The starting design was an 84-residue helical minibinder set against the tail terminator from Actinomycetes.

Target sequence: MTSWTSTTWPRGNCSVSSRAPRRATRNPKTPRTPQTPMSEPYVTFPDVEQLVVDLLKDRSELAGVVVDVAPPAGFDGSQRAVLVSRMGGAWAEDPRLDNPLVDLEVYGPSKAAAHTVSLVARSLVLQLRGVRYGGATVVDVVEEDGPRWLPDYRHASANRYVSTTRLVVRPA

Starting binder sequence: DLENLITEEEAARLLAIVRRRDPRNYYRYRRIFRDYFQALGYYVVIRARYRSGEASRRQYRRARRLFRFYRRRARRAARRIRRL

Predicted starting complex, target first:
């Protein structure tokens, strides 16, 4: 059971190895042995989990709510929390866009409390369209599956709502 | 009511088919099976508590209805994958 509930997924490779990331950082002030023409620009996308955390955690609408990529110490599922995980998504046909699927797992001291927090978090995530993060831009936000009640069996008394949102991210 | 379950092994085999034949929907199918296994886990816990008198009949029926909802979604997904 737990292998299917993890926020991390084993071996989530994106299929083909036709793309080889290449680091083309050159400082022409110091001559080096000529390199083959295989060097090419390297596109670095932001950590989308941290992007969502940083853009949500200080919002007044989530005051008193833990927003993080991992549960806090001593977490038993009764605390108000929004846990952020990337659950896949690949580059689109445009290699300058990332299309992460982001899960929110929202907890609270009651089903109603968790549901309320999930609706606030949903609203704030939908507002990320056009927002910048470290030079990157969230170009689009598409809700794939809205908040749904799915209790966490590891904390059987815990009330959890889950949702899945696709972001489209342009790097700096 | 735990008959005809999709096992983790079967879900893994189905997702392998998706990766080959419909890779653009891989994560959608993966989410469907993940939700199902989580609802199953919750139902198993609540059913045990109900049998021991630690959960109400209402809690048990609710967990069972939730599990059946996610099981139906998983079964439909499995049928779609087998036709790929």
């Amino acid at each position: 059971m737990t292998s299917w509930t993890s926020t991390t997924w084993p071996r989530g490779n994106c299929s083909v190895s036709s793309r080889a990331p290449r680091r083309a950082t050159r400082n022409p002030k110091t001559p080096r042995t000529p390199q083959t023409p295989m060097s090419e620009p390297y596109v670095t996308f932001p950590d989308v989990e941290q992007l969502v955390v940083d853009l949500l955690k200080d919002r007044s609408e989530l005051a008193g709510v833990v927003v993080d990529v991992a549960p806090p110490a001593g977490f038993d599922g009764s605390q108000r929390a929004v846990l952020v995980s990337r659950m896949g998504g690949a580059w689109a046909e445009d290699p300058r866009l990332d299309n992460p699927l982001v899960d929110l797992e929202v907890y609270g001291p009651s089903k109603a409390a968790a549901h309320t927090v999930s609706l606030v978090a949903r609203s704030l995530v939908l507002q990320l369209r056009g927002v910048r993060y470290g030079g990157a831009t969230v170009v689009d936000v598409v809700e794939e599956d809205g908040p749904r009640w799915l209790p966490d069996y590891r904390h059987a008394s815990a009330n959890r709502y889950v949702s899945t949102t696709r972001l489209v991210v342009r790097p700096a | 009511d735990l008959e005809n379950l999709i096992t983790e092994e079967e879900a893994a085999r189905l997702l392998a088919i998706v990766r080959r034949r419909d890779p653009r929907n891989y994560y959608r199918y993966r989410r469907i099976f993940r939700d199902y296994f989580q609802a199953l886990g919750y139902y198993v816990v609540i059913r045990a508590r109900y049998r021991s008198g630690e959960a109400s009949r209402r809690q048990y029926r609710r967990a069972r209805r939730l599990f059946r909802f996610y099981r139906r979604r998983a079964r439909r997904a499995a049928r779609r994958i087998r036709r790929l």

The binder's first helix lay against the target's N-terminus, around W4. Its second crossed a strand surface bearing target D103, E144, D145 and R160, and its third met the target loop running from R148 through P151. All structures and effects on binding described here were computed, and none was measured.

Judged against the starting design, the first parent sequence, R30V+R49A conferred diminished predicted binding. Valine kept the arginine's contact with target W9, while alanine gave up a faint touch on target A156 and S157. Binder Y27 also lost target L101, but neither substitution can be blamed alone.

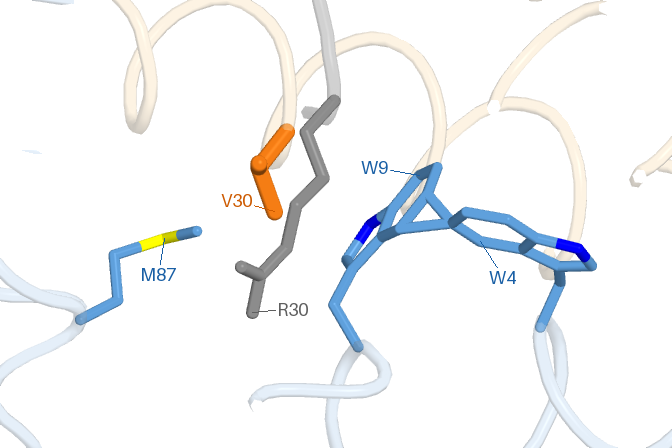
R30V near target W4, W9 and M87, with the old side chain gray, the new one orange and target residues blue. The close-ups each come from a single predicted structure, whose polar contacts are dashed; some don't hold up in repeat predictions, and the text doesn't count them.

Y27M+L66F greatly destabilized the modelled complex. Binder Y27 had rested on target G88, G89 and L101, and binder L66 on target W149 and P151. The candidate could not be placed reliably, so the new contacts were unknown.

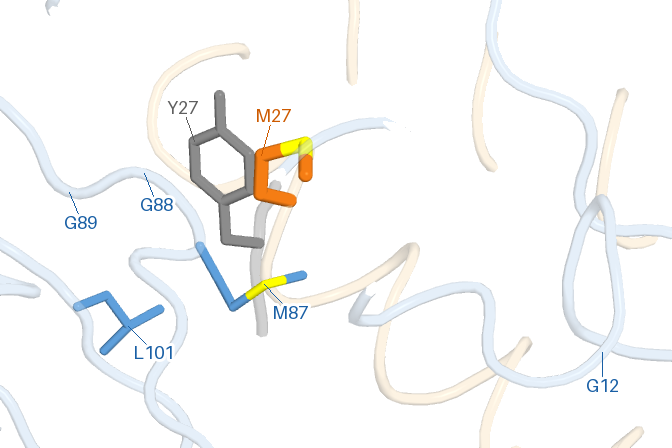
Y27M beside target M87, G88, G89 and L101.

For predicted binding, E8I+Y27N was detrimental. Isoleucine still met target W4 but could not form the glutamate's hydrogen bonds to target S3 and the M1 backbone. The smaller asparagine kept target L101 and lost both glycines. Either loss could have mattered.

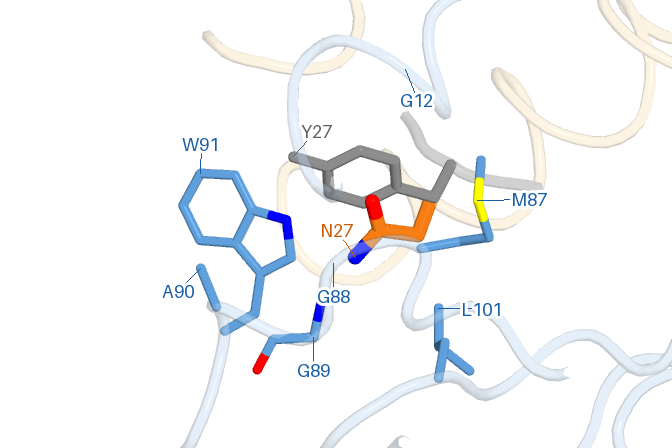
Y27N beside target G88, G89 and L101.

Carrying R58A+F67Y, the binder was expected to bind about as well as the parent sequence. Neither third-helix position made lasting contact with the target before or after, which probably explains the tolerance.

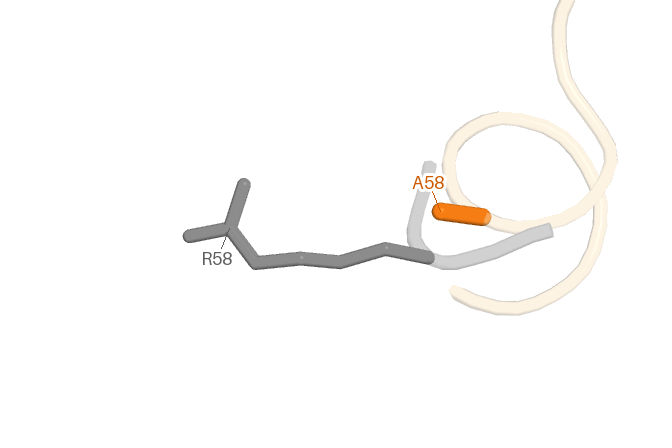
R58A, with no target residue close enough to draw.

Y70F rendered the binder less sticky in the prediction. The ring stayed on target L150 and added R148, but removing the hydroxyl erased a hydrogen bond to the target's W149 backbone. This single substitution suggests that the bond was worth more than the added packing.

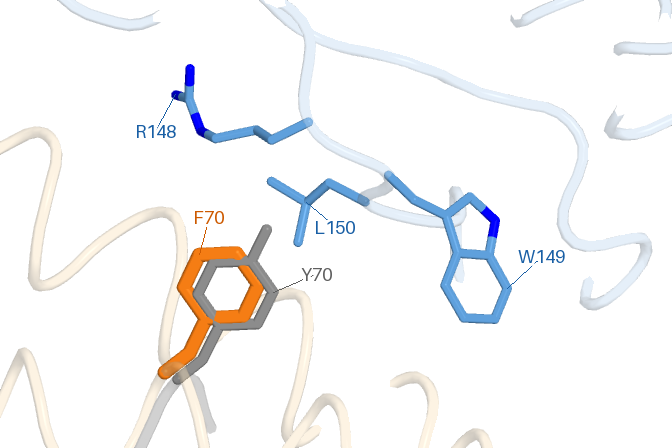
Y70F against target R148, W149 and L150.

Relative to the parent sequence, A39V diminished computed binding. Both side chains only grazed target L150, but neighboring binder Q38 stopped packing against that leucine. The branched valine may have disturbed how the second helix sat.

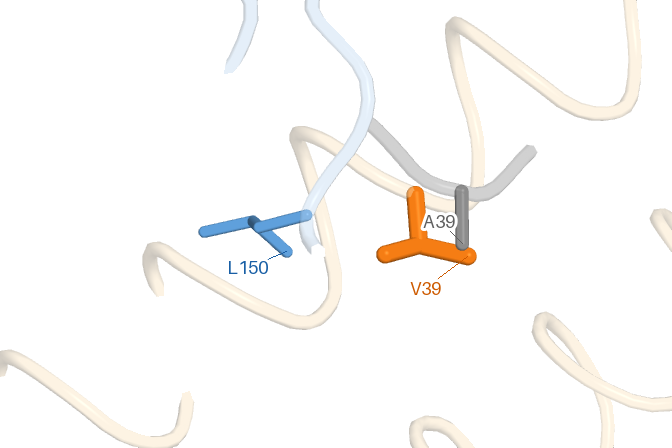
A39V next to target L150.

E8W destabilized the predicted complex. Tryptophan lost the glutamate's hydrogen bonds and its contact with target W4, merely brushing target P10. Binder L15, F33 and F37 picked up target W9, which apparently did not compensate.

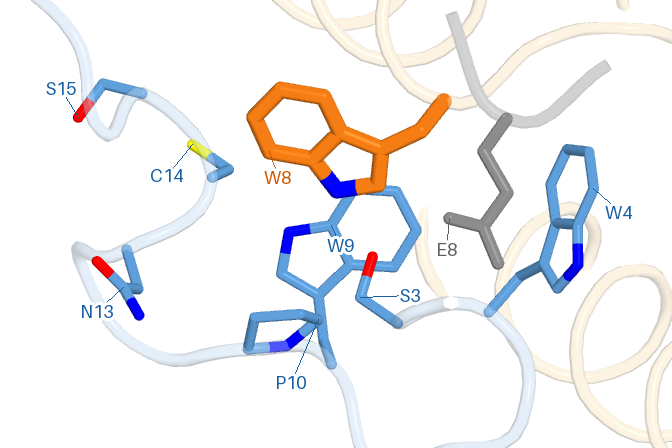
E8W near target S3, W4, W9 and P10.

R31P+A39E was severely detrimental to modelled binding, and no dependable pose emerged. Binder R31 had formed a salt bridge with target D145 and packed against T164, while binder A39 lay just beside target L150. Proline tends to break helices, making it a plausible culprit, though it was not tested alone.

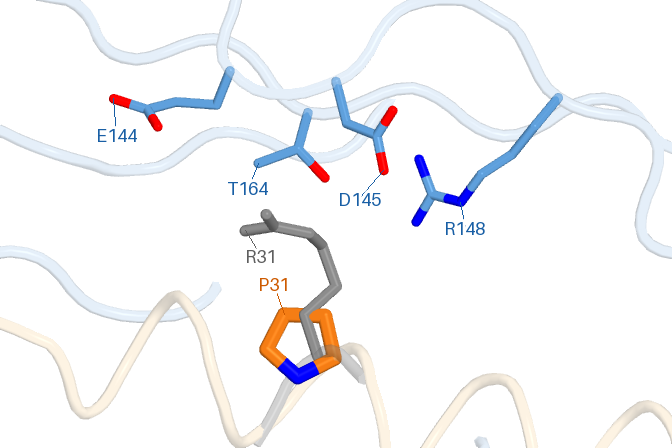
R31P laid onto the earlier design's pose, near target E144, D145, R148 and T164.

With L66I, the design was predicted to be a weaker binder than the parent sequence. Isoleucine touched the same target residues as leucine, W149 and P151, and binder R34 gained target M87. The contacts did not explain the decline.

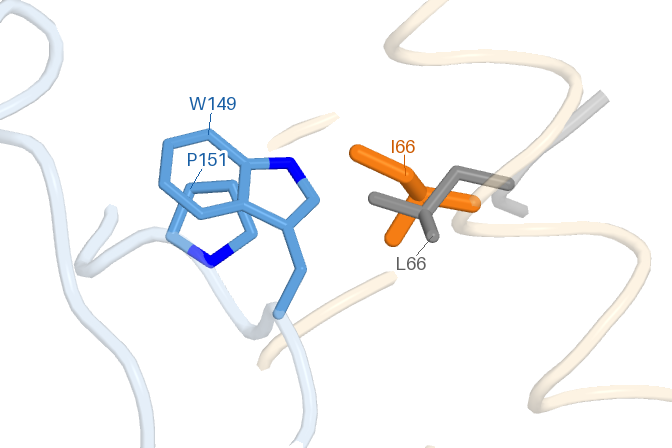
L66I against target W149 and P151.

R30Y+L66F made the binder far less sticky in the model, leaving its placement uncertain. Aromatic rings replaced the arginine on target W9 and the leucine on target W149 and P151. Both candidates containing L66F had fared badly, hinting at crowding there, but each carried a second substitution.

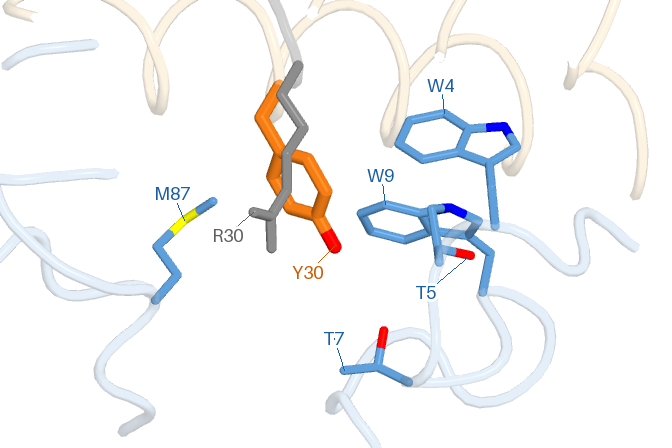
R30Y near target W4, W9 and M87.

Compared with the parent sequence, R31E+D35W sharply diminished predicted binding and yielded no reliable pose. It removed two salt bridges, from binder R31 to target D145 and from binder D35 to target R148. An acid facing D145 and a bulky ring beside target L150 could each have added to the cost.

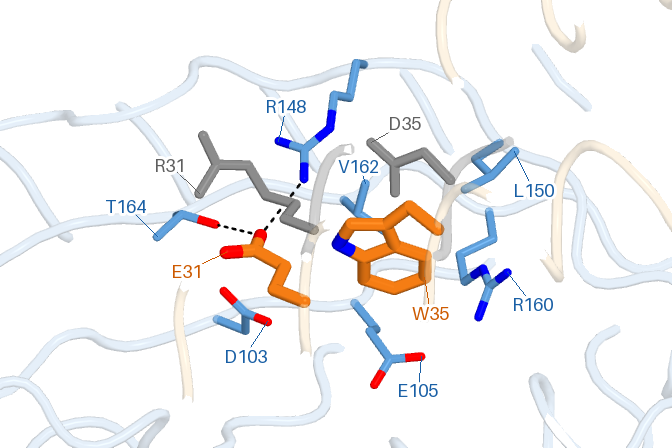
R31E+D35W near target D103, R148, L150 and T164.

R30F+Y42I strongly destabilized the computed complex. The arginine had lain on target W9 and the tyrosine on target P151, and their replacements could not be positioned with confidence. Every substitution at binder position 30 had accompanied a decline, though always with a partner.

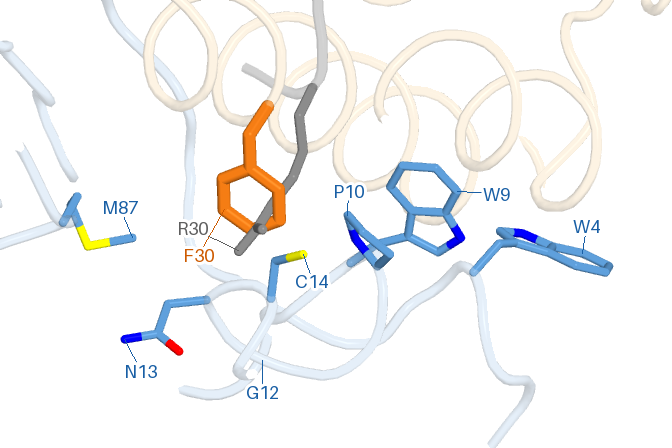
R30F near target W4, W9 and M87.

As far as predicted binding went, G41K+L66N was beneficial. Glycine had scarcely reached target Y153, whereas lysine packed against it, as its long aliphatic stem allows. Asparagine kept target W149 and released P151, while binder Y42 gained W149 and binder Y70 gained target R148. The credit could not be divided, and both substitutions entered the parent sequence.

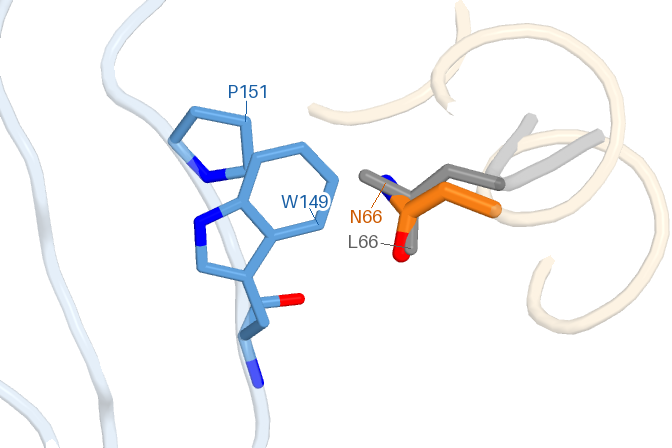
L66N beside target W149 and P151.

Carrying R49K, the design was expected to bind much like the new parent sequence. Both basic side chains only skimmed target A156, so little changed at this edge of the interface, and the arginine stayed.

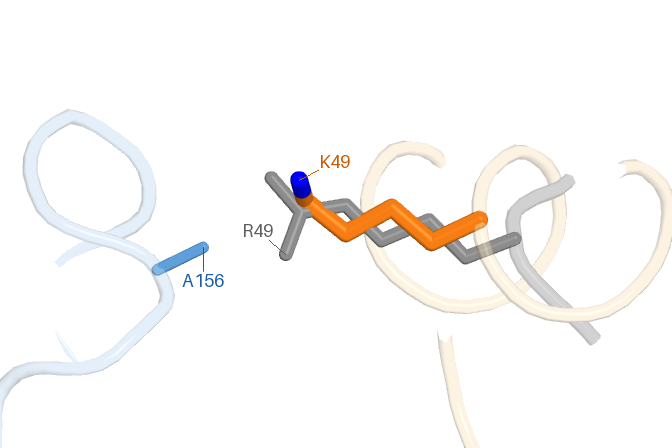
R49K near target A156.

Q38E rendered the binder stickier in the prediction. The glutamine's hydrogen bond to target R160 became a salt bridge, and the glutamate kept target L150 while adding Y153. These gains apparently outweighed the nearby negative charge of target D152. Q38E was carried forward.

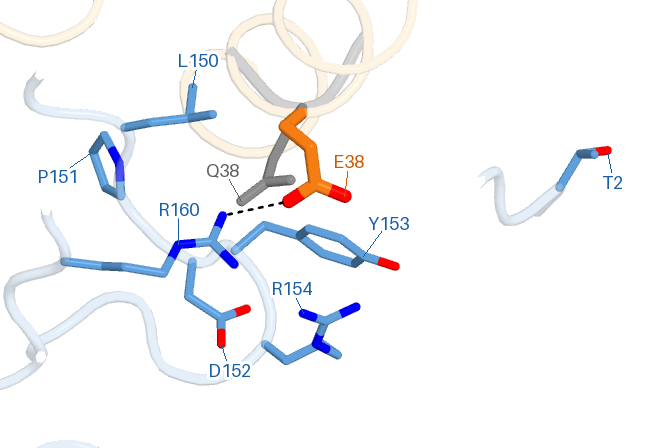
Q38E among target L150, D152, Y153 and R160.

Judged against that parent sequence, Y27N+R31I conferred improved predicted binding. Isoleucine gave up the salt bridge to target D145, escaped the like charge of target R148, and packed against target L101, E144 and T164. Asparagine again kept only target L101. The binder shifted, bringing its R30 onto target M87 with a hydrogen bond to that residue's backbone, and its R34 onto target W9. Because Y27N had also appeared in a weaker candidate, isoleucine was the likelier contributor, though this was not isolated. Both were kept.

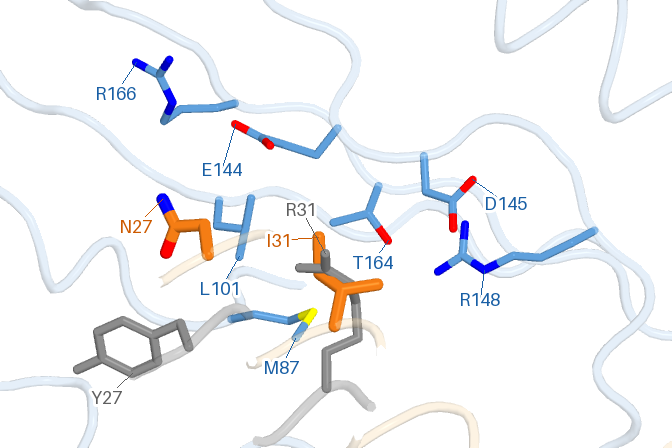
Y27N+R31I near target M87, L101, E144 and T164.

I31R+V45R destabilized the modelled complex. The restored arginine regained its salt bridge to target D145 but faced R148 again and lost L101 and E144. At position 45, arginine hydrogen-bonded to the target's Y153 backbone, which valine had hardly approached. The pose moved, and binder R30 no longer packed against target M87. The result was consistent with a preference for isoleucine at 31, although V45R may have contributed. The parent sequence was retained.

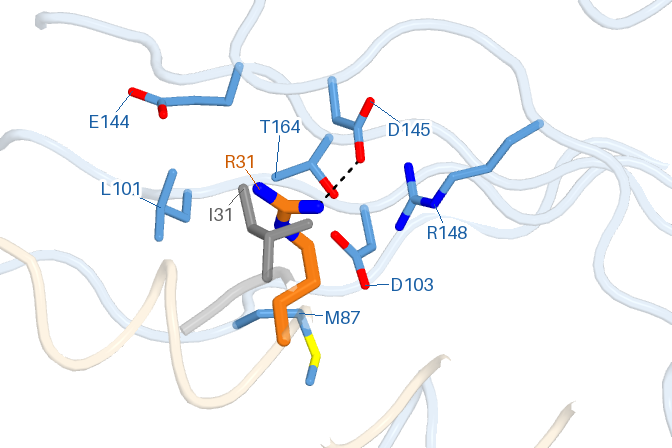
I31R near target L101, E144, D145, R148 and T164.

The best design therefore carried Y27N+R31I+Q38E+G41K+L66N. It had a confidently modelled interface and was predicted to bind far better than the starting design.

Final binder sequence: DLENLITEEEAARLLAIVRRRDPRNYNRYRIIFRDYFEALKYYVVIRARYRSGEASRRQYRRARRNFRFYRRRARRAARRIRRL

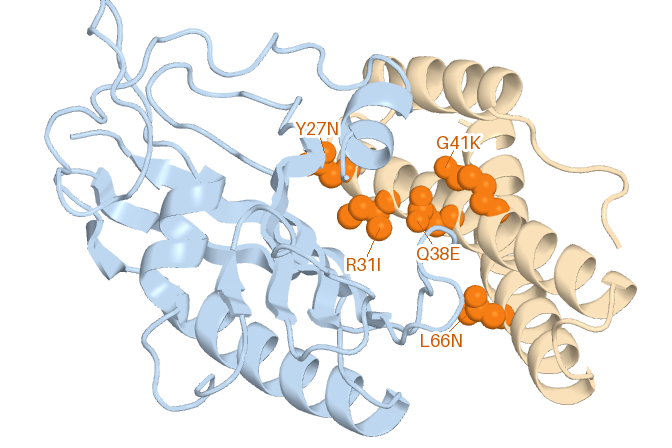
The final complex, with the target pale blue, the binder pale orange and side chains that differ from the start as orange spheres.

On this target, the predictions favored an interface carried by the binder's second and third helices. Across the strands, they favored a branched hydrophobic residue at binder position 31, against target L101, E144 and T164, accompanied by asparagine at 27 and arginine at 30 on target M87. Complementary charges surrounded this patch: binder R34 paired with target D103, D35 with target R148, E38 with target R160, and R73 with target D145. Of these, the acid at 38 had the most direct support.

Along the target's loop, the predictions favored tyrosine at binder position 70, with its hydroxyl on the W149 backbone, and lysine at 41 against target Y153, introduced together with asparagine at 66 on target W149. Binder Y42 covered target P151, Y153 and A156, and binder R62 lay on target K111 and W149. Binder positions 58 and 67 tolerated the substitutions tried, as did 49 with lysine.

The predictions argued against removing the hydroxyl at 70, or placing valine at 39, isoleucine at 66 or tryptophan at 8. On weaker evidence from paired substitutions, they also disfavored aromatic rings at 30, 35 and 66, and proline or glutamate at 31.